The target is a Glyoxalase/Bleomycin resistance protein/Dihydroxybiphenyl dioxygenase, possibly a single domain of it.

Target sequence: MIESIDHIVITCKDINKTIDFYTKLGMKHTQFSQGRNALEFGNQKINLHIAGHEFEPKAQNPVPGSQDLCFVISIPIQQAQDKLSKHRIEIIEGPVQRTGAKGQINSVYVRDPDGNLVELSTYNG

Starting minibinder sequence: GPEFLSDENVARVEISGKVYPLKGGAKMANAKFTLFFKDGEVDEYNYLGPFEADEAAKKTDQEMIDEAIEKYKSQ

Modelled complex:
């Protein structure tokens, strides 16, 4: 009965730093439902909670930095590396080959402001 | 930081604000900056200033909005 992920929730320590990070990577900050915040990309979104001020119902243990996420990117891996360098975002691993949901991917890894692991991946080089 | 505030391609900035409730009497002051570019493009930035319950209880919504604006501008 499950078809896809509609959204996930990330709990963050500093919501402004989180928004700044992901908007530099091409996500769009949007607001909804009287002061809730999201980061939109493709057909999905990330809803944001502030640590200690999570909306109910919430994850049992909403620990900032506990996420390990892979995003498919719309640009070649070298262009992603150039954009990361421009924004002073350190690549902690890669480019490397990995296995994605649909086959082989090339990936680079970065950390977001809470230390979440963020993999940026392309299926075509 | 607030680099768009000194961007020569920005013709005008409008600032507005709203306060939203958080858990336990805490509040979020949302400072919204609407950017009007010289080429006719419009964009927005939202700076989010949380106030814990004891601090929020001592302030009006406008005071919290003004503090969020000043905090962003001073970065």

All structures and outcomes described here are computed predictions, and none was measured in a laboratory.

## Round 1: Y20S + E52Y

The binder swaps Y20S + E52Y reduced predicted binding, and the starting design remained the running best. Binder Y20, on the first strand, had rested against target loop residues Q34 and G35, while E52, in a binder loop, had hydrogen-bonded to target H53. The variant could not be placed reliably on the target. Glycine leaves backbone exposed that a flat ring can cover and serine cannot, but either swap could have caused the loss.

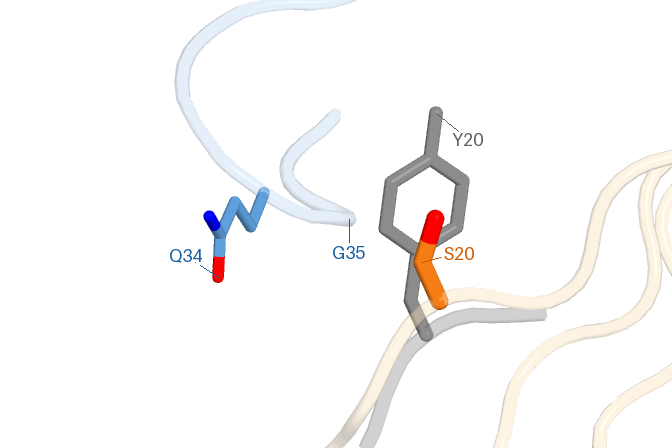
Y20S beside target Q34 and G35, with the old side chain in gray, the new one in orange and target residues in blue. Each close-up shows one of several predicted models, with close polar atoms joined by dashes; some don't hold up in repeat predictions, and the text doesn't count them.

## Round 2: L48F

L48F was predicted to boost binding greatly and became the running best. On the binder's third strand, leucine had contacted target I15 and made a backbone hydrogen bond to N16. Phenylalanine kept both and also lay against N16 and I19 in the target's helix and H29 and N37 in its strands. The ring probably filled a partly hydrophobic site that leucine only began to cover.

Elsewhere, binder K23 gained a salt bridge and a hydrogen bond with target E54. Binder M28 loosened from target I50, and binder E52 lost its bond to target H53.

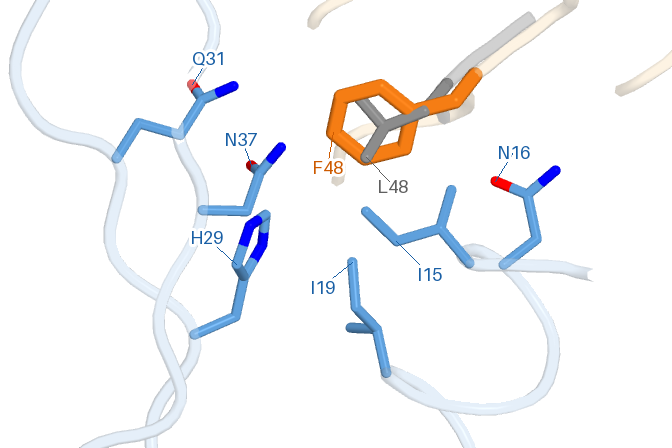
L48F among target I15, N16, I19, H29, Q31 and N37.

## Round 3: M28F

M28F brought a large predicted loss and was dropped. Methionine, on the binder's second strand, had only grazed target I50, whereas phenylalanine pressed against target I15 and I50. Binder E52 regained its bond to target H53, but binder K23 lost its backbone hydrogen bond to that histidine. The added contact did not help, perhaps because a rigid ring fitted this space less comfortably than a flexible methionine.

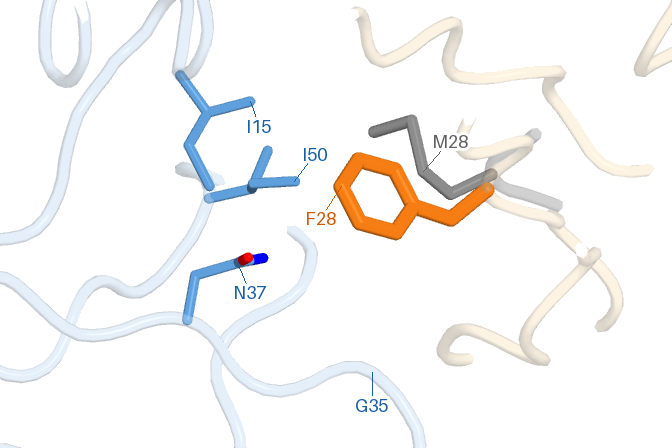
M28F with target I15, G35, N37 and I50.

## Round 4: L22F

With L22F, predicted binding was essentially unchanged, so the running best kept its leucine. This first-strand residue had leaned on target H53, and the ring reached target F55 as well. Binder M28 settled against target I50 and binder E52 bonded to target H53, while binder K23 lost its contacts with H53 and its hydrogen bond to the target E54 backbone. The gains and losses may have cancelled.

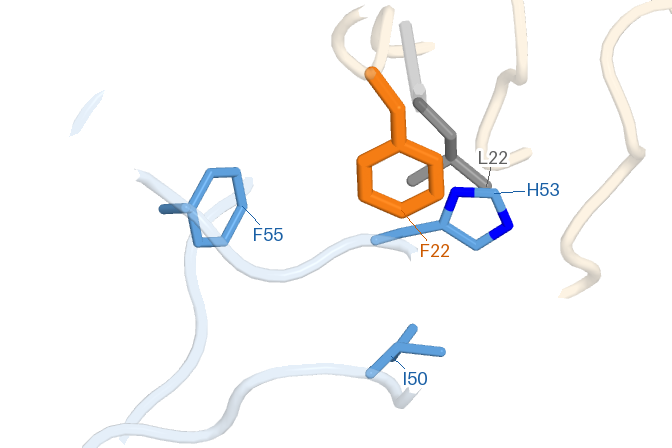
L22F near target I50, H53 and F55.

## Round 5: V13I + E67A

V13I + E67A was expected to enhance affinity, and both swaps entered the running best. Position 13 lies on the binder's first strand and position 67 in its second helix. Neither touched the target steadily before or after, so contacts do not explain the gain. Isoleucine suits strands and alanine suits helices, which makes a steadier binder fold one possibility, though neither swap was tested alone.

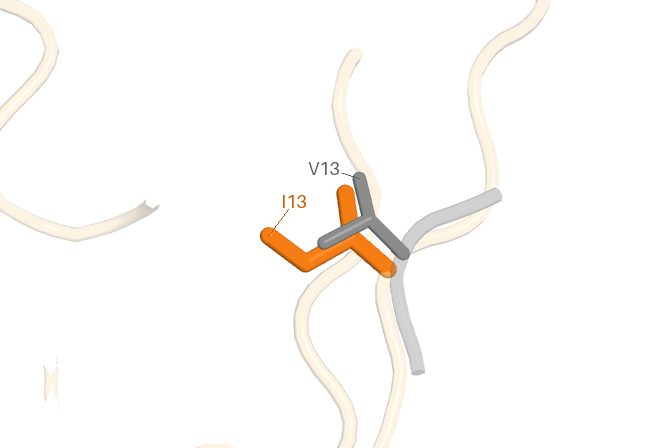
V13I, with no target residue close enough to be drawn.

## Round 6: L22F

Made on the updated running best, L22F was predicted to diminish binding sharply and was discarded. This time the ring met only target H53, as leucine had, without reaching F55. Binder K23 lost its packing and backbone hydrogen bond with H53 and its salt bridge to target E54, although binder E52 bonded to H53. Compared with round 4, the ring seems to have disturbed its neighbor without finding a new partner in return.

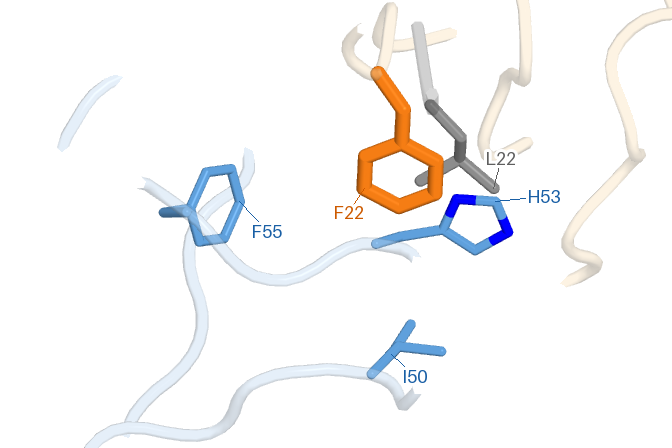
L22F alongside target I50, H53 and F55.

## Round 7: K23Q + K59M

Predicted binding was greatly reduced by K23Q + K59M, and the pair was set aside. From a binder loop, K23 had lain against target H53, bonded to it through the backbone, and formed salt bridges with target E54 and E56, despite the like charge of target K58 nearby. Binder K59, also in a loop, had no steady target contact. No dependable binding arrangement emerged for the variant. Removing a positive charge beside the target's glutamates is a plausible cause, but K59M may have contributed.

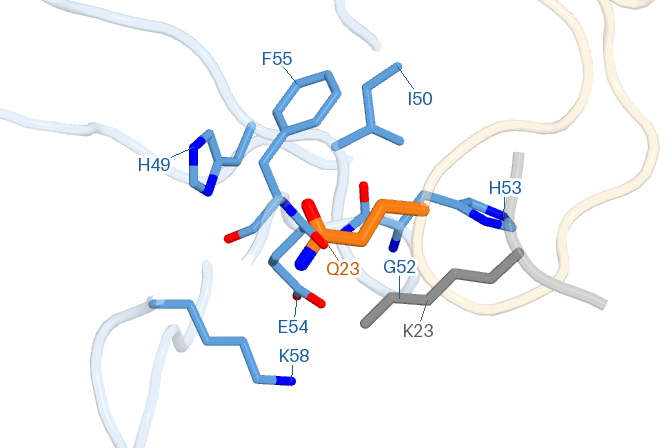
K23Q, with the variant laid onto the earlier design's pose, near target H53, E54, F55 and K58.

## Round 8: N30Y + Y47H

N30Y + Y47H produced a large predicted loss and was not kept. Binder N30, on the second strand, had hydrogen-bonded to target Q31, and binder Y47, on the third, had rested on target N16. The variant sat differently on the target, with Y30 against D14 and N16 and H47 against N16 and D20. Each new residue hydrogen-bonded to its aspartate, but these bonds apparently could not make up for leaving the earlier arrangement.

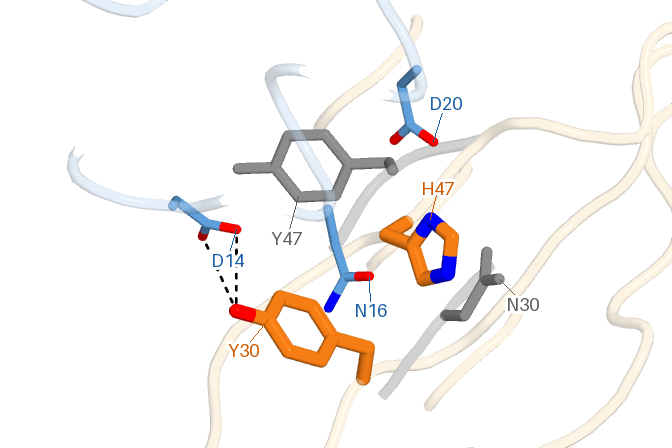
Y47H and N30Y, with the old binder laid onto the new pose, beside target D14, N16 and D20.

## Round 9: K23N + E44N

K23N + E44N was expected to reduce affinity substantially, leaving the running best in place. Binder N23 kept the contacts with target H53 and bonded to the target E54 backbone, but a neutral amide could not form the salt bridges to E54 and E56. On the binder's third strand, position 44 lost its faint contact with target Q31.

Binder L22 and M28 gained packing against target I50, as did binder A26 against target H53. However, binder K18, N30 and N46 lost their contacts with target Q34, Q31 and H29, respectively. The lost charge may have mattered, as in round 7, though the effects spread well beyond it.

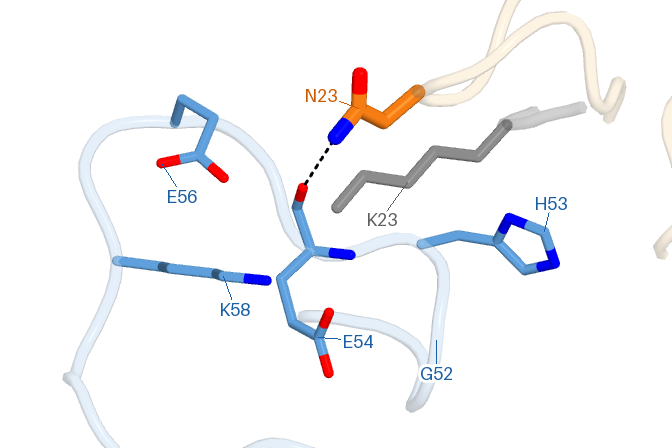
K23N with target G52, H53, E54, E56 and K58.

## Round 10: M28L + N46Q

M28L + N46Q was predicted to diminish binding markedly and went no further. Binder L28 sat more firmly against target I50 than methionine had. On the third strand, binder N46 had fitted against target H29, while the longer glutamine only brushed H29 and Q31. Hydrogen bonds from binder N30 to target Q31 and from the binder K23 backbone to target H53 disappeared, and binder E52 bonded to H53. As in round 3, more contact at position 28 accompanied a poorer result, although here N46Q could share responsibility.

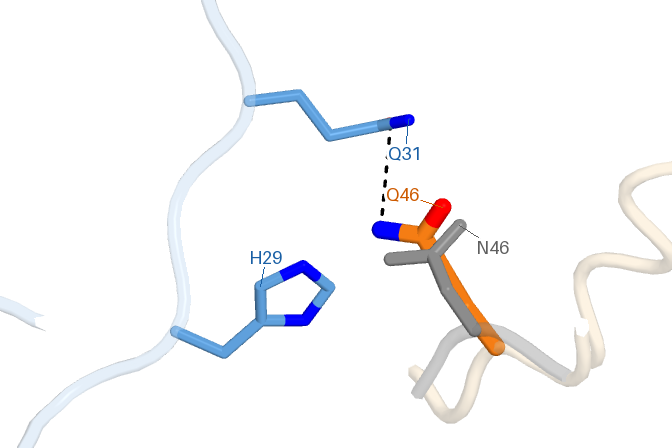
N46Q next to target H29 and Q31.

## Round 11: E44D + Y47R

A large predicted loss followed E44D + Y47R, and neither swap was retained. Both lie on the binder's third strand, where E44 had skimmed target Q31 and Y47 had covered target N16. The variant's position on the target was too uncertain to assign contacts. Losing the tyrosine ring next to binder F48 may have unsettled this region, but aspartate is also a poor strand former.

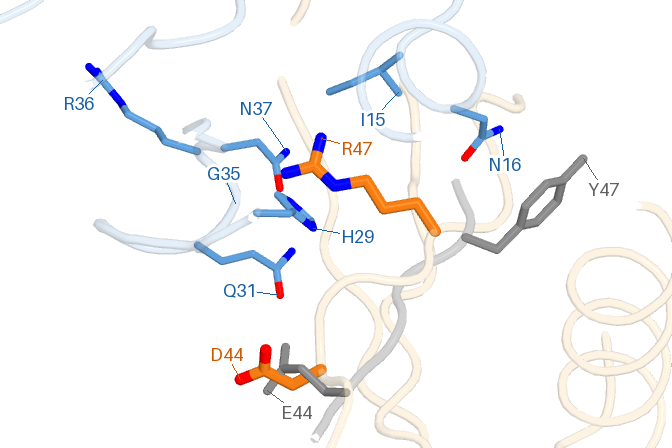
Y47R and E44D, with the variant laid onto the earlier design's pose, near target I15, N16, H29 and Q31.

## Round 12: A26L

A26L alone greatly reduced predicted binding and was dropped. Alanine, on the binder's second strand, had made only slight contact with target H53, and leucine lay fully against it. Binder L22 gained contact with target F55, while binder K23 lost its salt bridge to target E54. The extra bulk may have crowded the binder residues around the histidine, though the contacts hardly account for so large a loss.

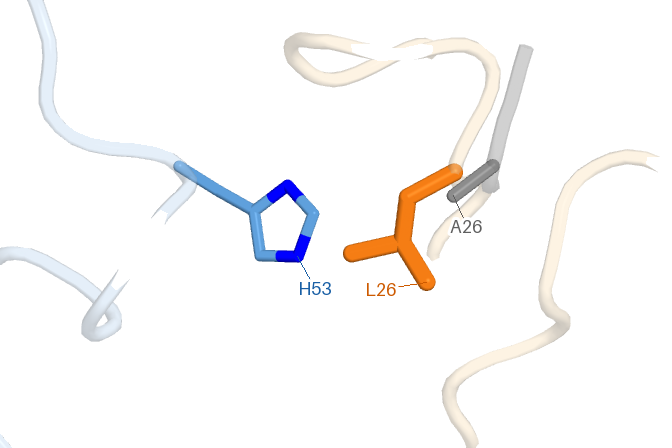
A26L beside target H53.

## Round 13: E44T + Y45K

For E44T + Y45K, predicted binding was much reduced, and the running best stood. On the binder's third strand, E44 had only a marginal contact with target Q31, and Y45 had no steady one. Even so, the variant found no well-defined placement. The old contacts explain little, and these residues may instead have supported the strand that presents binder F48.

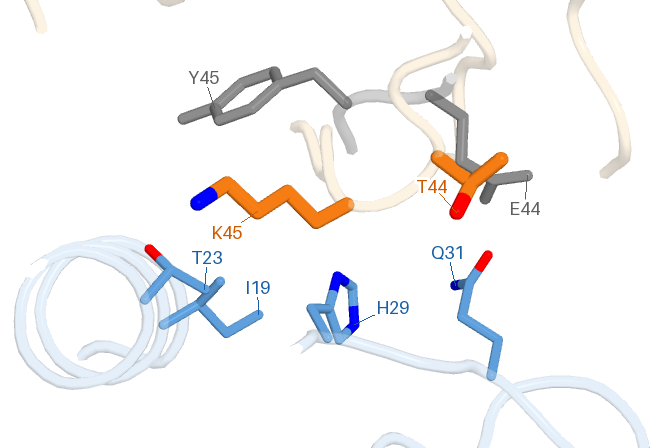
E44T and Y45K, with the variant laid onto the earlier design's pose, near target I19, T23, H29 and Q31.

## Round 14: L22F + P50I

L22F + P50I gave a predicted gain and became the running best. Binder F22 contacted target H53 and F55. On the third strand, binder P50 had no steady partner, whereas the new isoleucine met the target's own I50. Binder M28 gained contact with target G35, and binder E52 bonded to target H53. Binder K23 again lost its H53 contacts and its salt bridge to target E54.

L22F alone had fared badly on this same design in round 6, so P50I made the difference, either by itself or together with the ring. Isoleucine offers hydrophobic surface and suits a strand better than proline, and either property could have helped.

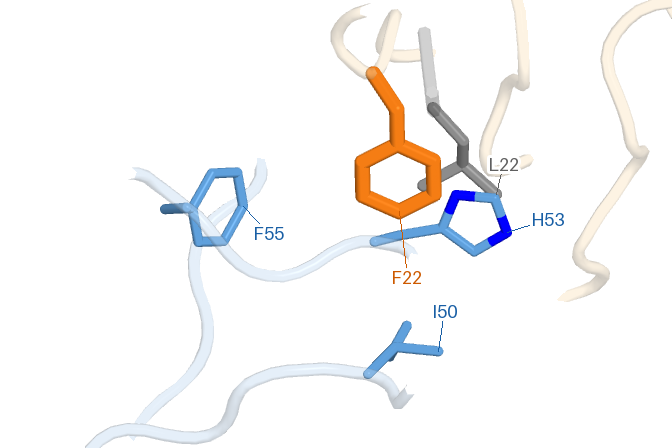
L22F with target I50, H53 and F55.

## Round 15: K32L + D39N

K32L + D39N left predicted binding about the same and was not carried forward. Binder K32, on the second strand, had brushed target Q31, and leucine made no steady contact. Binder position 39, in a loop, had no steady partner in either form. The hydrogen bond from binder N30 to target Q31 vanished, suggesting that it was not essential here.

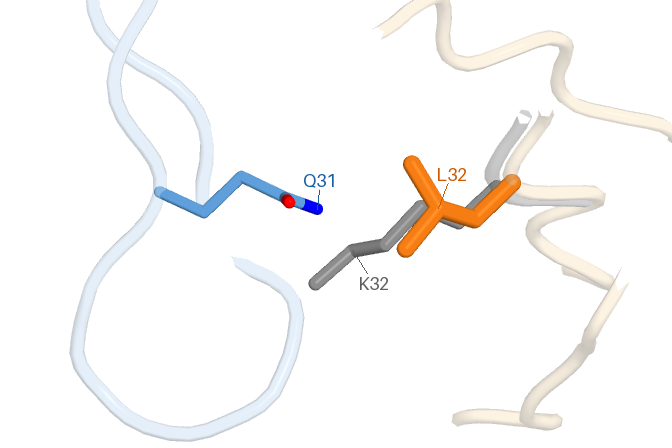
K32L near target Q31.

## Round 16: T34V

Predicted binding was effectively unchanged by T34V, and the running best kept threonine. Neither residue at this position on the binder's second strand engaged the target steadily. The two have similar branched shapes, which probably made the exchange easy to tolerate.

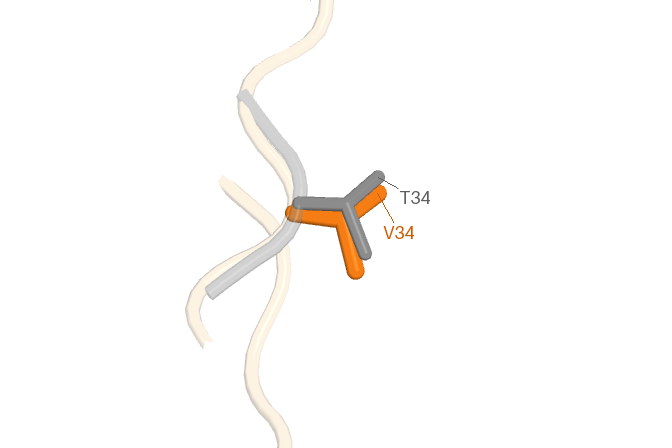
T34V, with no target residue near enough to be shown.

## Round 17: F48L + I50Q

F48L + I50Q was expected to reduce affinity greatly and was discarded. Binder L48 retained the contact with target I15 and the backbone bond to N16, but gave up I19, H29 and N37. Binder Q50 only skimmed target K13, I50 and H53, and binder M28 lost contact with target G35. The result agrees with the value of F48 in round 2, although I50Q may have added to the loss.

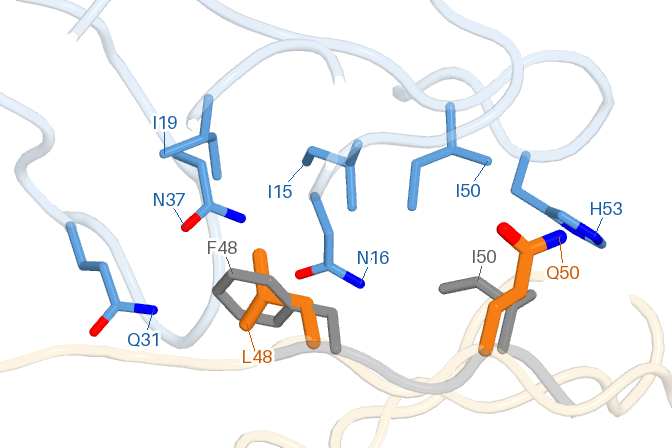
F48L and I50Q with target I15, N16, I19, Q31, N37, I50 and H53.

## Round 18: K18Q + I50Q

K18Q + I50Q was predicted to diminish binding, so the running best was retained. Binder K18, on the first strand, had hydrogen-bonded to target Q34, which the shorter glutamine merely grazed. Binder Q50 still lay against target I50, but a polar amide is probably a poorer partner for that hydrocarbon side chain. The two effects cannot be separated.

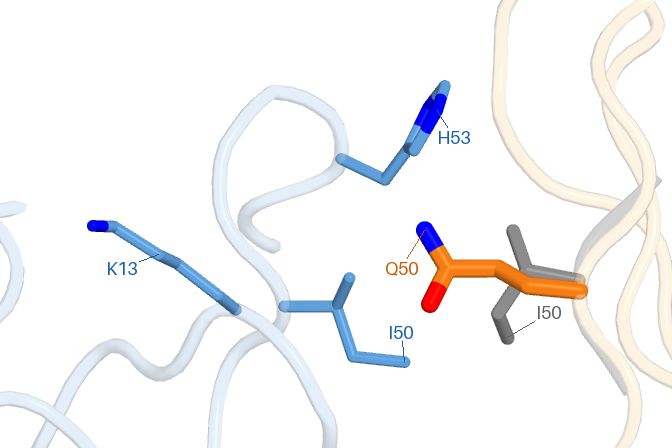
I50Q of the binder beside target K13, I50 and H53.

## Round 19: N46S + E52P

N46S + E52P ended in a predicted loss and was not adopted. Binder S46 exchanged asparagine's close fit against target H29 for faint contacts with N16, H29 and Q31. Proline at binder position 52 lost the hydrogen bond to target H53. Binder F22 also parted from target F55, and binder I50 from target I50. Proline may have reshaped its loop and shifted these contacts, while serine may have been too short.

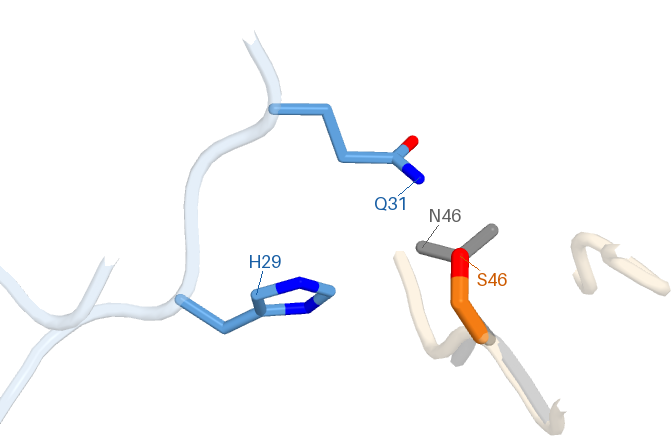
N46S near target H29 and Q31.

## The overall best design

The best design came from round 14 and carried V13I, L22F, L48F, P50I and E67A. Its predicted binding was greatly improved over the start, and its interface was modelled with confidence.

Final sequence: GPEFLSDENVARIEISGKVYPFKGGAKMANAKFTLFFKDGEVDEYNYFGIFEADEAAKKTDQEMIDAAIEKYKSQ

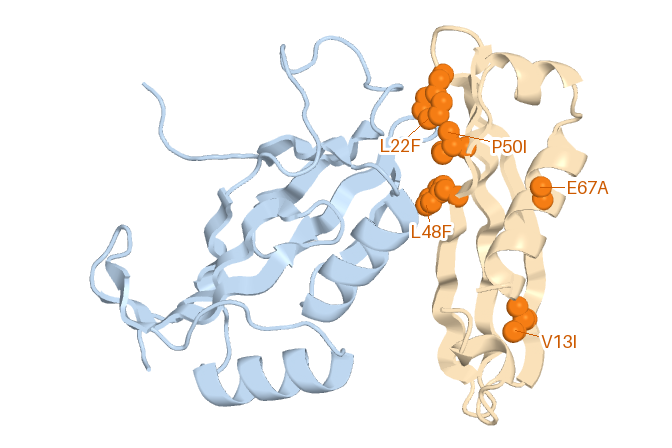
The whole final complex, with the target in pale blue, the binder in pale orange and side chains that differ from the start as orange spheres.

## What the target wants

The predictions most clearly favored phenylalanine at binder position 48, covering target I15, I19, H29 and N37 while its backbone bonded to N16. They also favored a hydrophobic isoleucine at binder position 50, facing target I50. Phenylalanine at binder position 22, against target H53 and F55, was part of a gain only alongside that isoleucine.

Around these, the favored design kept tyrosines at binder position 20, over target Q34 and G35, and at 47, against target N16. It had a flexible methionine at 28 by target G35 and a compact asparagine at 46 against target H29. Binder K18, N30 and E52 supplied hydrogen bonds to target Q34, Q31 and H53, respectively, though the N30 bond appeared dispensable. Most of these preferences rested on paired swaps and are less certain, as is the benefit of either binder I13 or A67 away from the interface.

The predictions disfavored added bulk at binder positions 26 and 28, even when it created contacts. Pairs that removed the charge of binder K23, replaced Y47, altered E44, or put glutamine at 50 or proline at 52 also fared poorly. Those changes are best avoided, bearing in mind that none was tested alone.